Side-chain swaps in a minibinder against a Glutamicibacter TetR/AcrR family protein

The target is a TetR/AcrR family transcriptional regulator C-terminal domain-containing protein from Glutamicibacter: MARPSSPLITREAIAEAAIGLIDRAGDFSMPKLAGALGVRQSSLYNHVNGREGVIELVRTRCIEDLVVPNYRELPWREALRALIQAYWRSLAAHPNLVPLLIRQTVSSEVVIDYYARIIEVLLRAGLGEERAVHMLSVIDDFVLGAALDVGSPEVAWSINAERYPRFARALQLMPNREARASDAFGFGLDLILDGLARHLPAPSERTH

The starting design is a minibinder of 67 residues: YSPIFLAGVKKSFEEKYSKAQEDLAKLLKIKANGGDFSKEQKRAVQLEINAVKAKMKRLEEAYAEYL

Computed backbone of the complex, before any changes:
């Protein structure tokens, strides 16, 4: 029994190694990924179609292990909050992923299913199909931007306090970078959900 | 958070965590029985163990956010 008949590295190990490289350097290359895994590049190509395939594995890893309640058992507002918060927390742990994810078409079936769940909730809430797609885009842009913000500079705005005294005082109320990003995400999500509620159709009872 | 919401979170966590525990147990058995593995195969098994342990830690941290 010299060795197994198939490779032992898995798509999960590839995704974790890629995330590690991206966290440290903001990007990866196939040679560096193979080096980090201690395998030949040919072993990687047994699992993925190059760089784009690796980015889809990373996207899958960010979504597949979310801890969320069954969205079908919740009112639409709580269901959206659960789905959106979990996704944001996952990306917020790795803000350097965001620039790589935003430039590539989503094709992972796991990730497509996540977006399909959001669409299902939006339709259930009473939004028409066209507006559901618009809202999905708004939500996705918000989550990606909010996750990227976690990696922003500790000082977000360098301002002249003498010229902008109210702005300077407002900025002194902001907490450290992580709490700032989390507070802004929570506030923004509340605004999105409140705005959505006001754009839903009234109950279907038409009286004259 | 409502009781129904928290019960759903707990169920989601327990299902995923139990699967990860099973996966880890299988990998540890493979490692224990892998005396004849090549260097590359031993490293691959260890990388997979590390990935499952990292997943378990992520699941614990995600669940803790609701507590």
């Amino acid at each position: 029994m010299a060795r197994p008949s198939s490779p032992l590295i898995t798509r999960e190990a590839i995704a974790e190694a890629a995330i590690g490289l991206i966290d440290r350097a903001g990007d990866f290359s196939m040679p560096k990924l193979a080096g980090a895994l201690g395998v030949r590049q040919s072993s990687l190509y047994n699992h993925v179609n190059g760089r784009e395939g690796v980015i889809e594995l990373v996207r899958t890893r960010c979504i597949e292990d979310l801890v969320v309640p069954n969205y079908r058992e919740l009112p639409w507002r709580e269901a959206l909050r659960a789905l959106i918060q979990a996704y944001w927390r996952s990306l917020a742990a790795h803000p350097n992923l965001v620039p790589l994810l935003i430039r590539q078409t989503v094709s992972s079936e796991v990730v497509i299913d996540y977006y399909a769940r959001i669409i299902e909730v939006l339709l259930r809430a009473g939004l028409g199909e066209e507006r559901a797609v618009h809202m999905l885009s708004v939500i996705d842009d918000f989550v990606l931007g909010a996750a990227l913000d976690v990696g922003s500079p500790e000082v977000a705005w360098s301002i002249n306090a003498e010229r902008y005294p109210r702005f300077a005082r407002a900025l002194q109320l902001m907490p450290n970078r992580e709490a700032r990003a989390s507070d802004a995400f929570g506030f923004g999500l509340d605004l999105i959900l409140d705005g959505l509620a006001r754009h839903l159709p009234a109950p279907s009872e038409r009286t004259h | 958070y409502s009781p129904i919401f928290l019960a759903g979170v707990k169920k989601s966590f327990e299902e995923k965590y139990s699967k990860a525990q099973e996966d880890l147990a299988k990998l540890l058995k493979i490692k224990a029985n892998g005396g004849d593995f090549s260097k590359e195969q031993k490293r691959a098994v260890q990388l997979e163990i590390n990935a499952v342990k990292a997943k378990m830690k992520r699941l614990e941290e995600a669940y803790a956010e609701y507590l």

The site has two parts. The binder's first helix lies along a target loop running from Asp65 to Leu74, which offers nonpolar side chains and exposed backbone. Its second helix crosses the target's Leu8, Thr10 and Leu37, then runs past the target's acidic Glu12, Glu16 and Asp65 toward its Arg89. All structures and binding effects here are computed rather than measured, and may be mistaken. Each variant is made from the baseline, the best design so far, and compared with it.

The first variant carries Phe5→Trp, and predicted affinity decreases sharply. The binder's Phe5 rests against the target's Pro69, Leu74 and Ala82, whereas the tryptophan version has no reliable bound structure. The double ring is probably too bulky for this small nonpolar patch. The starting design remains the baseline.

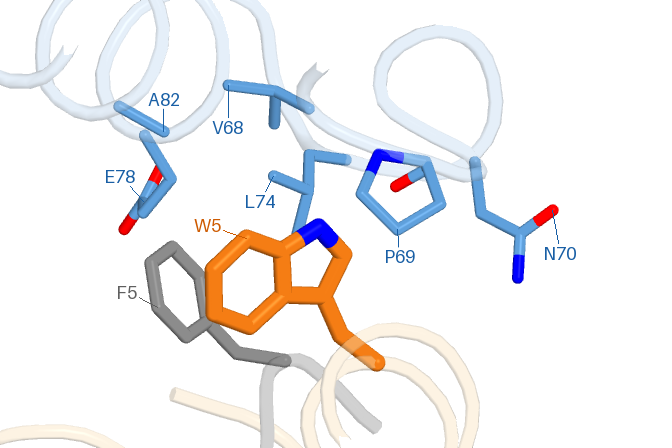
Phe5→Trp, with the old side chain in gray, the new one in orange, and target residues including Pro69, Leu74 and Ala82 in blue. These views use one predicted model apiece and draw its polar contacts as dashes; the text goes by what most predictions agree on, which may be fewer bonds.

With Glu65→Gln, predicted affinity increases. Both side chains lie against target Arg89, while the binder's Tyr66 gives up a hydrogen bond to that arginine and settles against target Val67. Removing an acid beside an arginine might seem costly, but the glutamate forms no salt bridge, and the gain may come from the shift of Tyr66. This variant becomes the baseline.

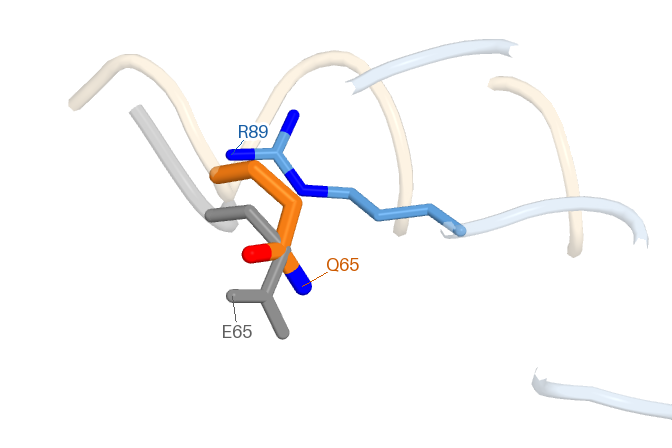
Glu65→Gln beside target Arg89.

Combining Phe5→Met, Asp23→Glu and Leu47→Asn decreases predicted affinity. Met5 keeps the ring's contacts with target Pro69, Leu74 and Glu78 but not Ala82. Binder residue 23 remains an acid near target Glu12, and Asn47 replaces packing against target Leu37 with a hydrogen bond to its backbone. Elsewhere, the binder's Lys55 loses its salt bridge to target Asp65, and Tyr66 its hydrogen bond to the backbone of target Val67. These indirect losses may matter, but no single swap can be blamed, and the baseline stands.

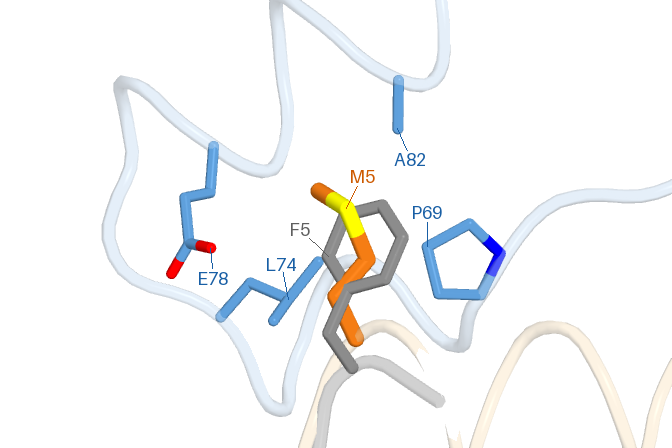
Phe5→Met among target Pro69, Leu74, Glu78 and Ala82.

Phe5→His, Lys55→His and Leu59→Lys together bring a large decrease in predicted affinity. In the baseline, Phe5 covers the nonpolar patch, Lys55 forms salt bridges with target Glu12 and Asp65, and Leu59 touches that same aspartate. The variant cannot be placed on the target with confidence and is dropped. Histidine is more polar than phenylalanine and, unlike lysine, mostly uncharged, so both helices may lose their grip at once.

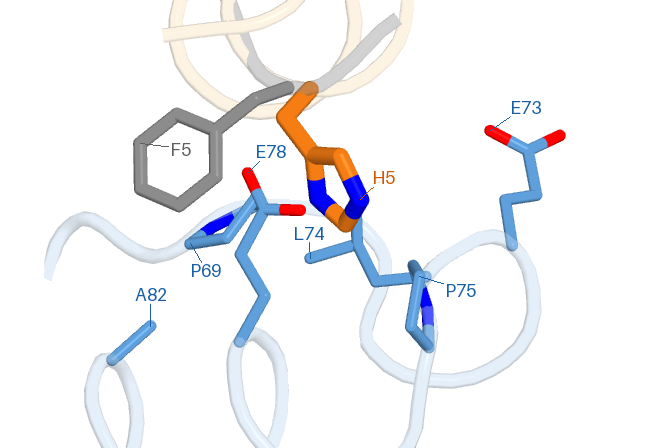
Phe5→His, laid onto the baseline pose, near target Pro69, Leu74 and Ala82.

The swaps Phe5→Tyr, Lys16→Asn and Tyr66→Phe leave predicted affinity about the same. Tyr5 still covers target Pro69, Leu74 and Ala82, suggesting that the patch accepts a single ring with a hydroxyl. Asn16 and Phe66 lose hydrogen bonds to the backbone of target Leu66 and Val67, respectively, while the binder's Phe13 gains a contact with that valine. Gains and losses may cancel, and the baseline is kept.

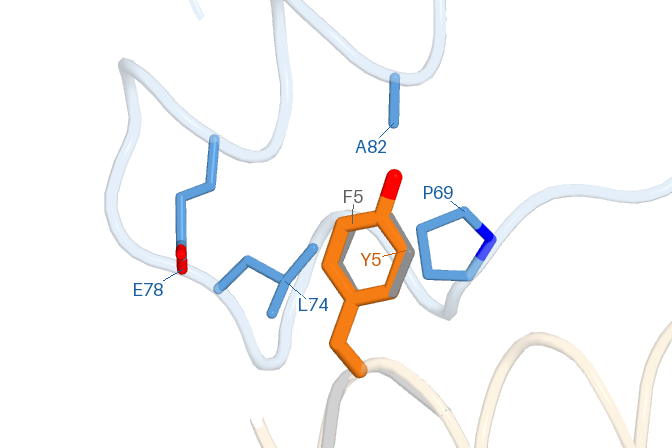
Phe5→Tyr with target Pro69, Leu74, Glu78 and Ala82.

For Gly8→Ala, Val9→Ile and Glu40→Asp, predicted affinity decreases greatly. Ala8 now presses on target Pro69, and Ile9 reaches target Val67 and Val68 as well as the proline that Val9 touches. Binder residue 40 only grazes target Gly38 in either form, and Tyr66 loses its packing against target Val67. These contacts do not readily explain so large a decline, but they show that added contact need not improve a design. The variant is set aside.

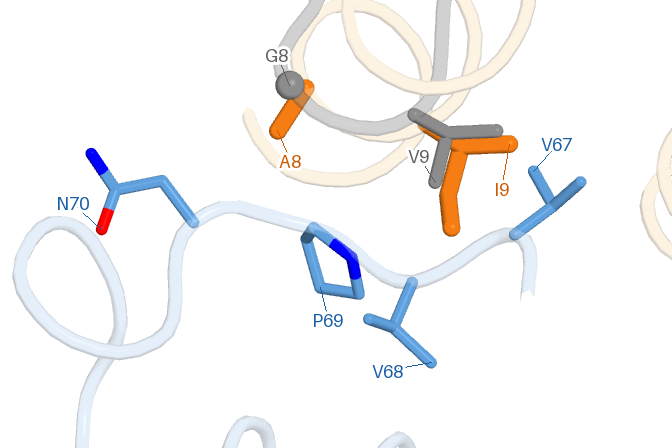
Val9→Ile and Gly8→Ala along target Val67, Val68, Pro69 and Asn70.

A variant with Phe5→Glu, Ala51→His and Tyr66→Lys shows a steep decrease in predicted affinity and is discarded. No dependable complex emerges to compare with the baseline, where Ala51 sits against target Glu12 and Tyr66 against target Val67. Replacing Phe5 with an acid, on a nonpolar patch beside target Glu78, is a plausible cause, though the other swaps may contribute.

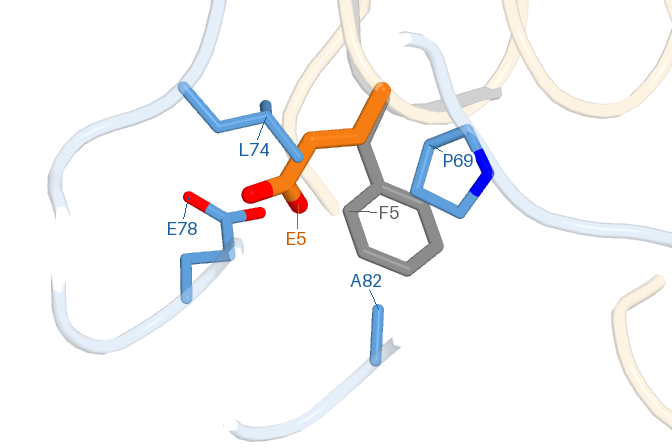
Phe5→Glu, laid onto the baseline pose, near target Pro69, Leu74, Glu78 and Ala82.

On its own, Ile4→Asn decreases predicted affinity. Ile4 only brushes target Glu73 and Leu74, Asn4 makes no lasting contact, and the binder's Tyr66 again loses its packing against target Val67. With so little direct contact at stake, the cost may lie partly in asparagine's low tendency to form a helix. The swap is not kept.

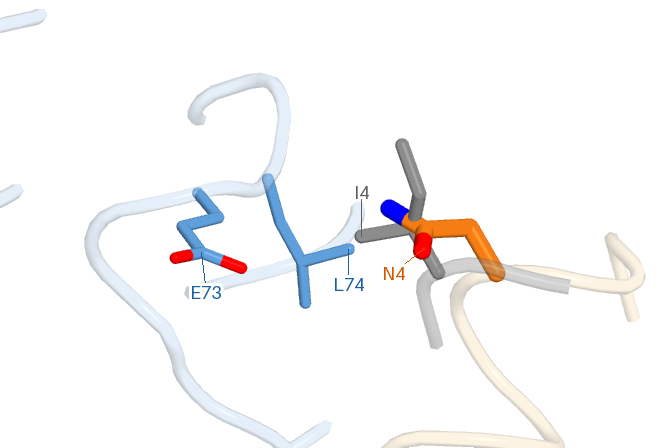
Ile4→Asn near target Glu73 and Leu74.

When Ser2→Asn, Ser12→Leu and Lys55→Arg are combined, predicted affinity decreases sharply. The variant has no well-defined binding mode and is dropped. In the baseline, Ser2 hardly reaches target Glu78, but Ser12 hydrogen-bonds to the backbone of target Val68, which a leucine side chain cannot do. Arginine keeps the charge of Lys55, yet may fit differently between target Glu12 and Asp65.

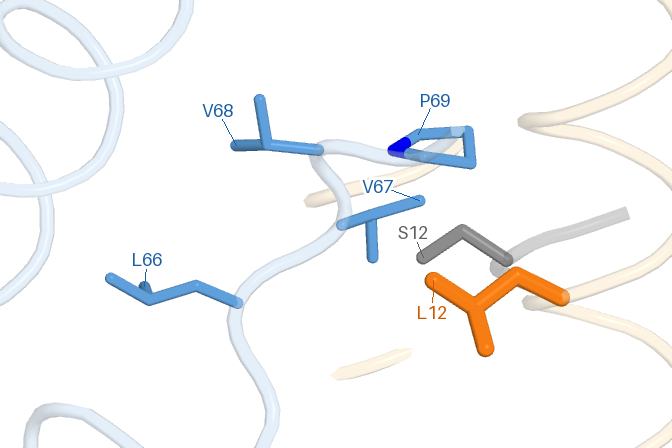
Ser12→Leu beside target Leu66, Val67, Val68 and Pro69.

Ser12→Ile, Arg58→Asp and the reversal Gln65→Glu produce a large decrease in predicted affinity. With no trustworthy structure for the variant, the old contacts are the only guide. Isoleucine lacks the hydroxyl of Ser12, and Asp58 puts a negative charge where Arg58 pairs with target Glu16 and Asp65, probably turning attraction into repulsion. The reversal also undoes an earlier favorable swap. The baseline holds.

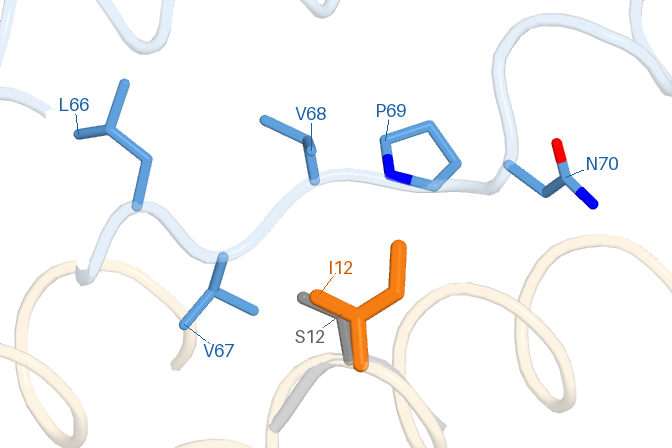
Ser12→Ile, laid onto the baseline pose, along the target loop from Leu66 to Asn70.

After the single swap Tyr63→Ile, predicted affinity decreases greatly. The binder's Tyr63 makes only glancing contact with target Val67, so the interface does not explain why the variant lacks a reliable bound position. The ring may support the binder's own fold, or the β-branched isoleucine may disturb the helix. Tyr63 stays.

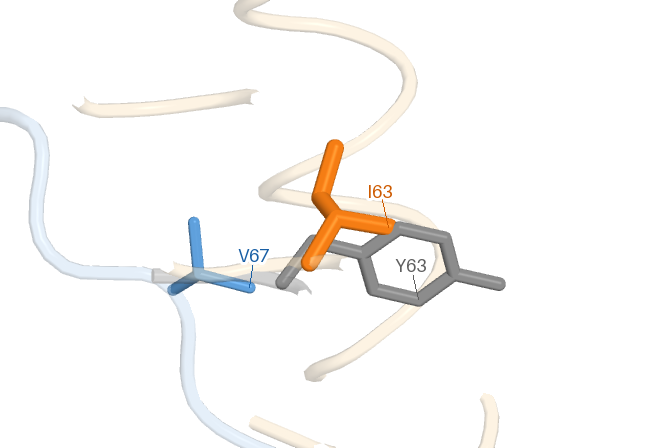
Tyr63→Ile, laid onto the baseline pose, near target Val67.

Phe5→Met, Ser12→Asn and Glu48→Asp together increase predicted affinity. Met5 covers most of the patch that Phe5 does. Asn12 preserves the hydrogen bond to the backbone of target Val68 and adds packing there, while Asp48 keeps the hydrogen bonds to target Thr10 and also meets target Ile9. Nearby, the binder's Phe13, Lys16 and Leu47 gain contacts with target Val67, Glu64 and Ile9, respectively, although Tyr66 loses some packing. Both helices seem to seat more closely, but the credit cannot be divided. All three swaps enter the baseline.

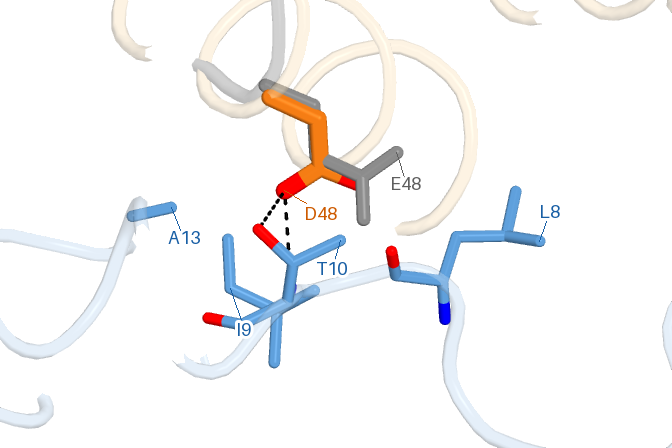
Glu48→Asp with target Leu8, Ile9, Thr10 and Ala13.

With Gln41→Arg, Val45→Met and Leu47→Lys, predicted affinity is essentially unchanged. Arg41 touches target Leu8 as the glutamine does, but Met45 loses the valine's contact with it. Lys47 leaves target Ile9, stays against target Leu37 and hydrogen-bonds to the backbone of target Ala36. The binder's Arg43 loses its backbone hydrogen bonds in that region, while Glu40 gains a salt bridge to target Arg40. The exchange appears even, and the swaps are not carried forward.

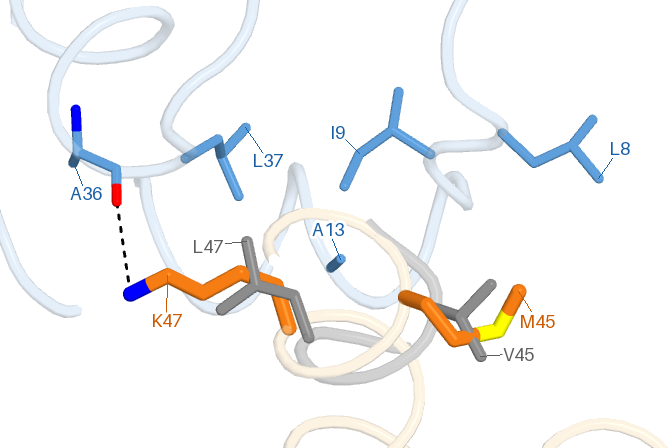
Leu47→Lys and Val45→Met near target Leu8, Ile9, Ala36 and Leu37.

Introducing Tyr1→Asn, Ile4→Pro and Gln41→Glu decreases predicted affinity steeply. In the baseline, Tyr1 skims target Gln85 and Arg89, Ile4 rests on target Glu73, and Gln41 on target Leu8. The variant yields no convincing complex and is dropped. Proline may distort the start of the first helix, next to Met5, though its effect is not isolated.

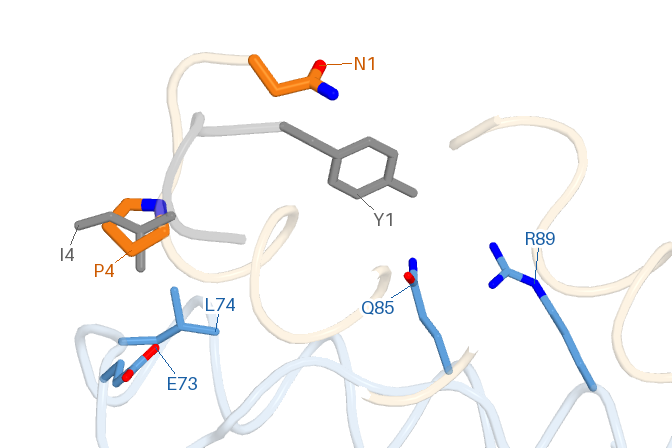
Tyr1→Asn and Ile4→Pro, laid onto the baseline pose, with target Glu73, Leu74, Gln85 and Arg89.

For Val9→Met, Asn12→Gln and Asp36→Asn, the result is a large decrease in predicted affinity. Met9 spreads from target Pro69 onto target Val67 and Val68, and Gln12 keeps the backbone hydrogen bond but shifts its packing to target Val67, which the binder's Phe13 no longer touches. Asn36 loses the aspartate's salt bridge to target Arg3. Crowding along the loop, the lost charge pair, or both could be responsible. The baseline is unchanged.

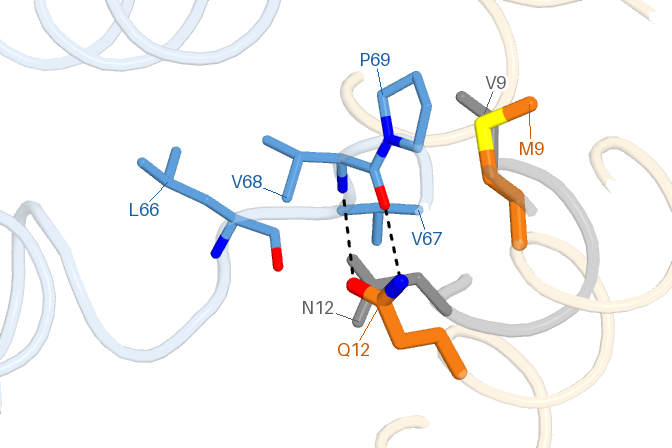
Asn12→Gln and Val9→Met along target Leu66, Val67, Val68 and Pro69.

Ser2→Tyr, Lys16→Tyr and Ala44→Val greatly decrease predicted affinity. Ser2 is peripheral in the baseline, but Lys16 hydrogen-bonds to the backbone of target Glu64 and Leu66, and Ala44 tucks against target Leu8 and Ile9. Bulkier side chains may hold the helices away from the target, although the variant's placement is too uncertain to show this. It is set aside.

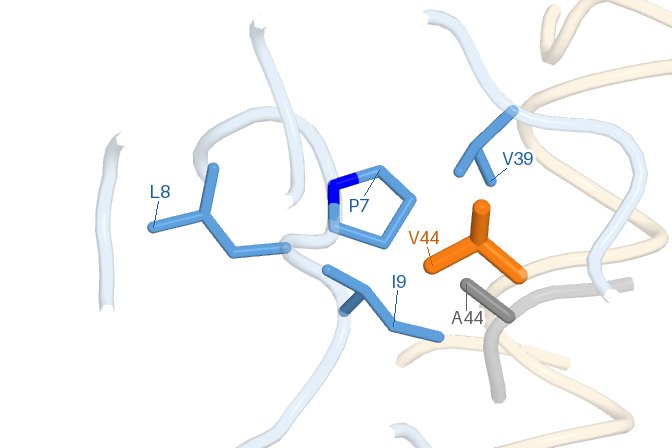
Ala44→Val among target Pro7, Leu8, Ile9 and Val39.

With Ile4→Ala, Asp23→Glu and Leu47→Asn, predicted affinity increases, and this variant becomes the baseline. Ala4 largely gives up contact with target Glu73 but suits a helix, and Glu23 comes near the like charge of target Glu12. Asn47 leaves target Ile9, keeps touching target Leu37 and hydrogen-bonds to its backbone, as the binder's Arg43 lets go. Meanwhile Glu40 gains a salt bridge, a backbone hydrogen bond and packing with target Arg40, which may outweigh the losses. Met5, Glu23 and Asn47 also occur together in the third variant, where predicted affinity decreases, so their value seems to depend on the rest of the binder.

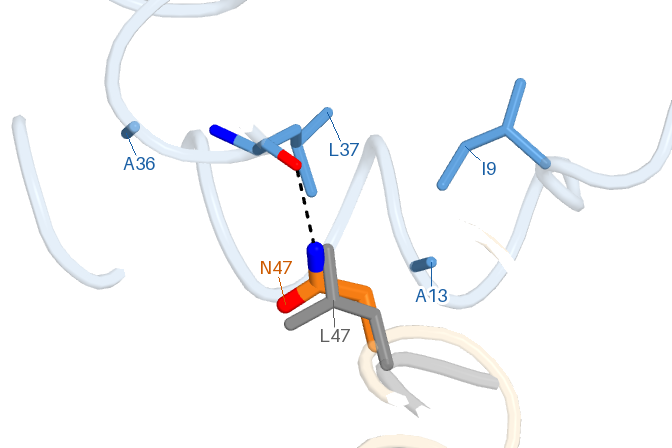
Leu47→Asn with target Ile9, Ala13, Ala36 and Leu37.

Val9→Ile, Phe37→His and Asp48→Gly leave predicted affinity about level, and the baseline is retained. Ile9 touches target Pro69 as valine does, so isoleucine can evidently be accommodated here. His37 loses most of the contact with target Leu8, and Gly48 forfeits the hydrogen bonds to target Thr10, while Tyr66 regains packing against target Val67. The contacts do not make clear why these losses cost so little.

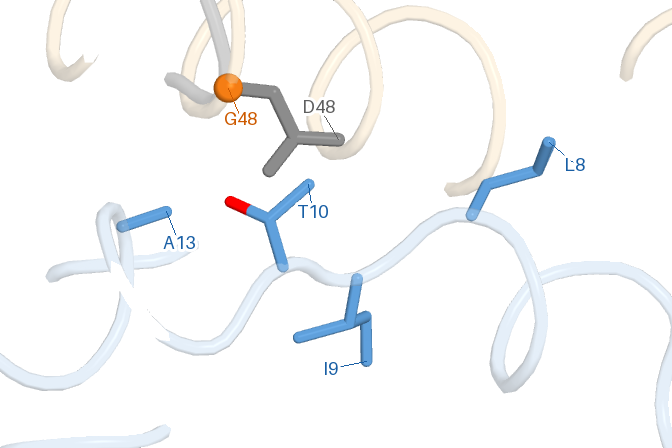
Asp48→Gly near target Leu8, Ile9, Thr10 and Ala13.

The best design carries Ile4→Ala, Phe5→Met, Ser12→Asn, Asp23→Glu, Leu47→Asn, Glu48→Asp and Glu65→Gln. Its predicted affinity is far higher than that of the starting design, and its interface is modelled with confidence. Its sequence is: YSPAMLAGVKKNFEEKYSKAQEELAKLLKIKANGGDFSKEQKRAVQNDINAVKAKMKRLEEAYAQYL

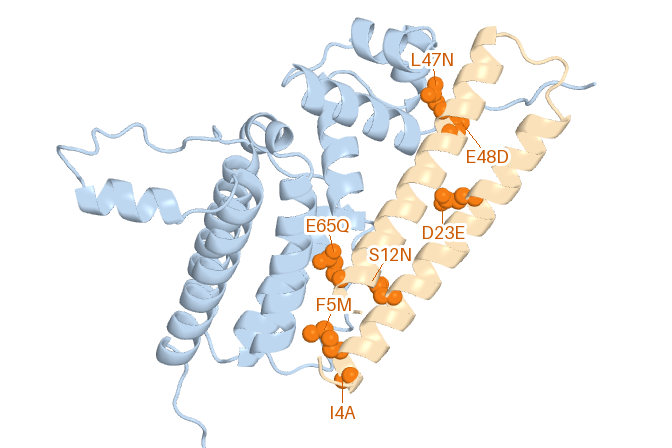
The whole final complex, with the target in pale blue, the binder in pale orange, and side chains that differ from the start as orange spheres.

On the binder's first helix, the predictions favor a medium-sized, largely nonpolar residue at position 5 against target Pro69, Leu74 and Ala82. Methionine, phenylalanine and tyrosine are all accommodated, whereas tryptophan is disfavored, as are the combinations containing histidine or glutamate there. Along the target loop, they favor a compact nonpolar residue at binder position 9, Phe13 against target Val67, and a small polar residue at position 12 that hydrogen-bonds to the backbone of target Val68. Lys16 adds further backbone hydrogen bonds. Every variant with leucine, isoleucine or glutamine at position 12 fares poorly, though always alongside other swaps.

On the second helix, the favored arrangement has Glu40 paired with target Arg40, a small Ala44 against target Leu8 and Ile9, and Asn47 at the backbone of target Leu37. Asp48 engages target Thr10, although that contact appears dispensable. The positive charges of Lys55 and Arg58 face target Glu12, Glu16 and Asp65, and neutral Gln65 is preferred to glutamate beside target Arg89. The predictions argue against removing those positive charges or crowding the close contacts, and they urge care at binder positions 4 and 63, where a swap can lower predicted affinity even when the side chain scarcely meets the target.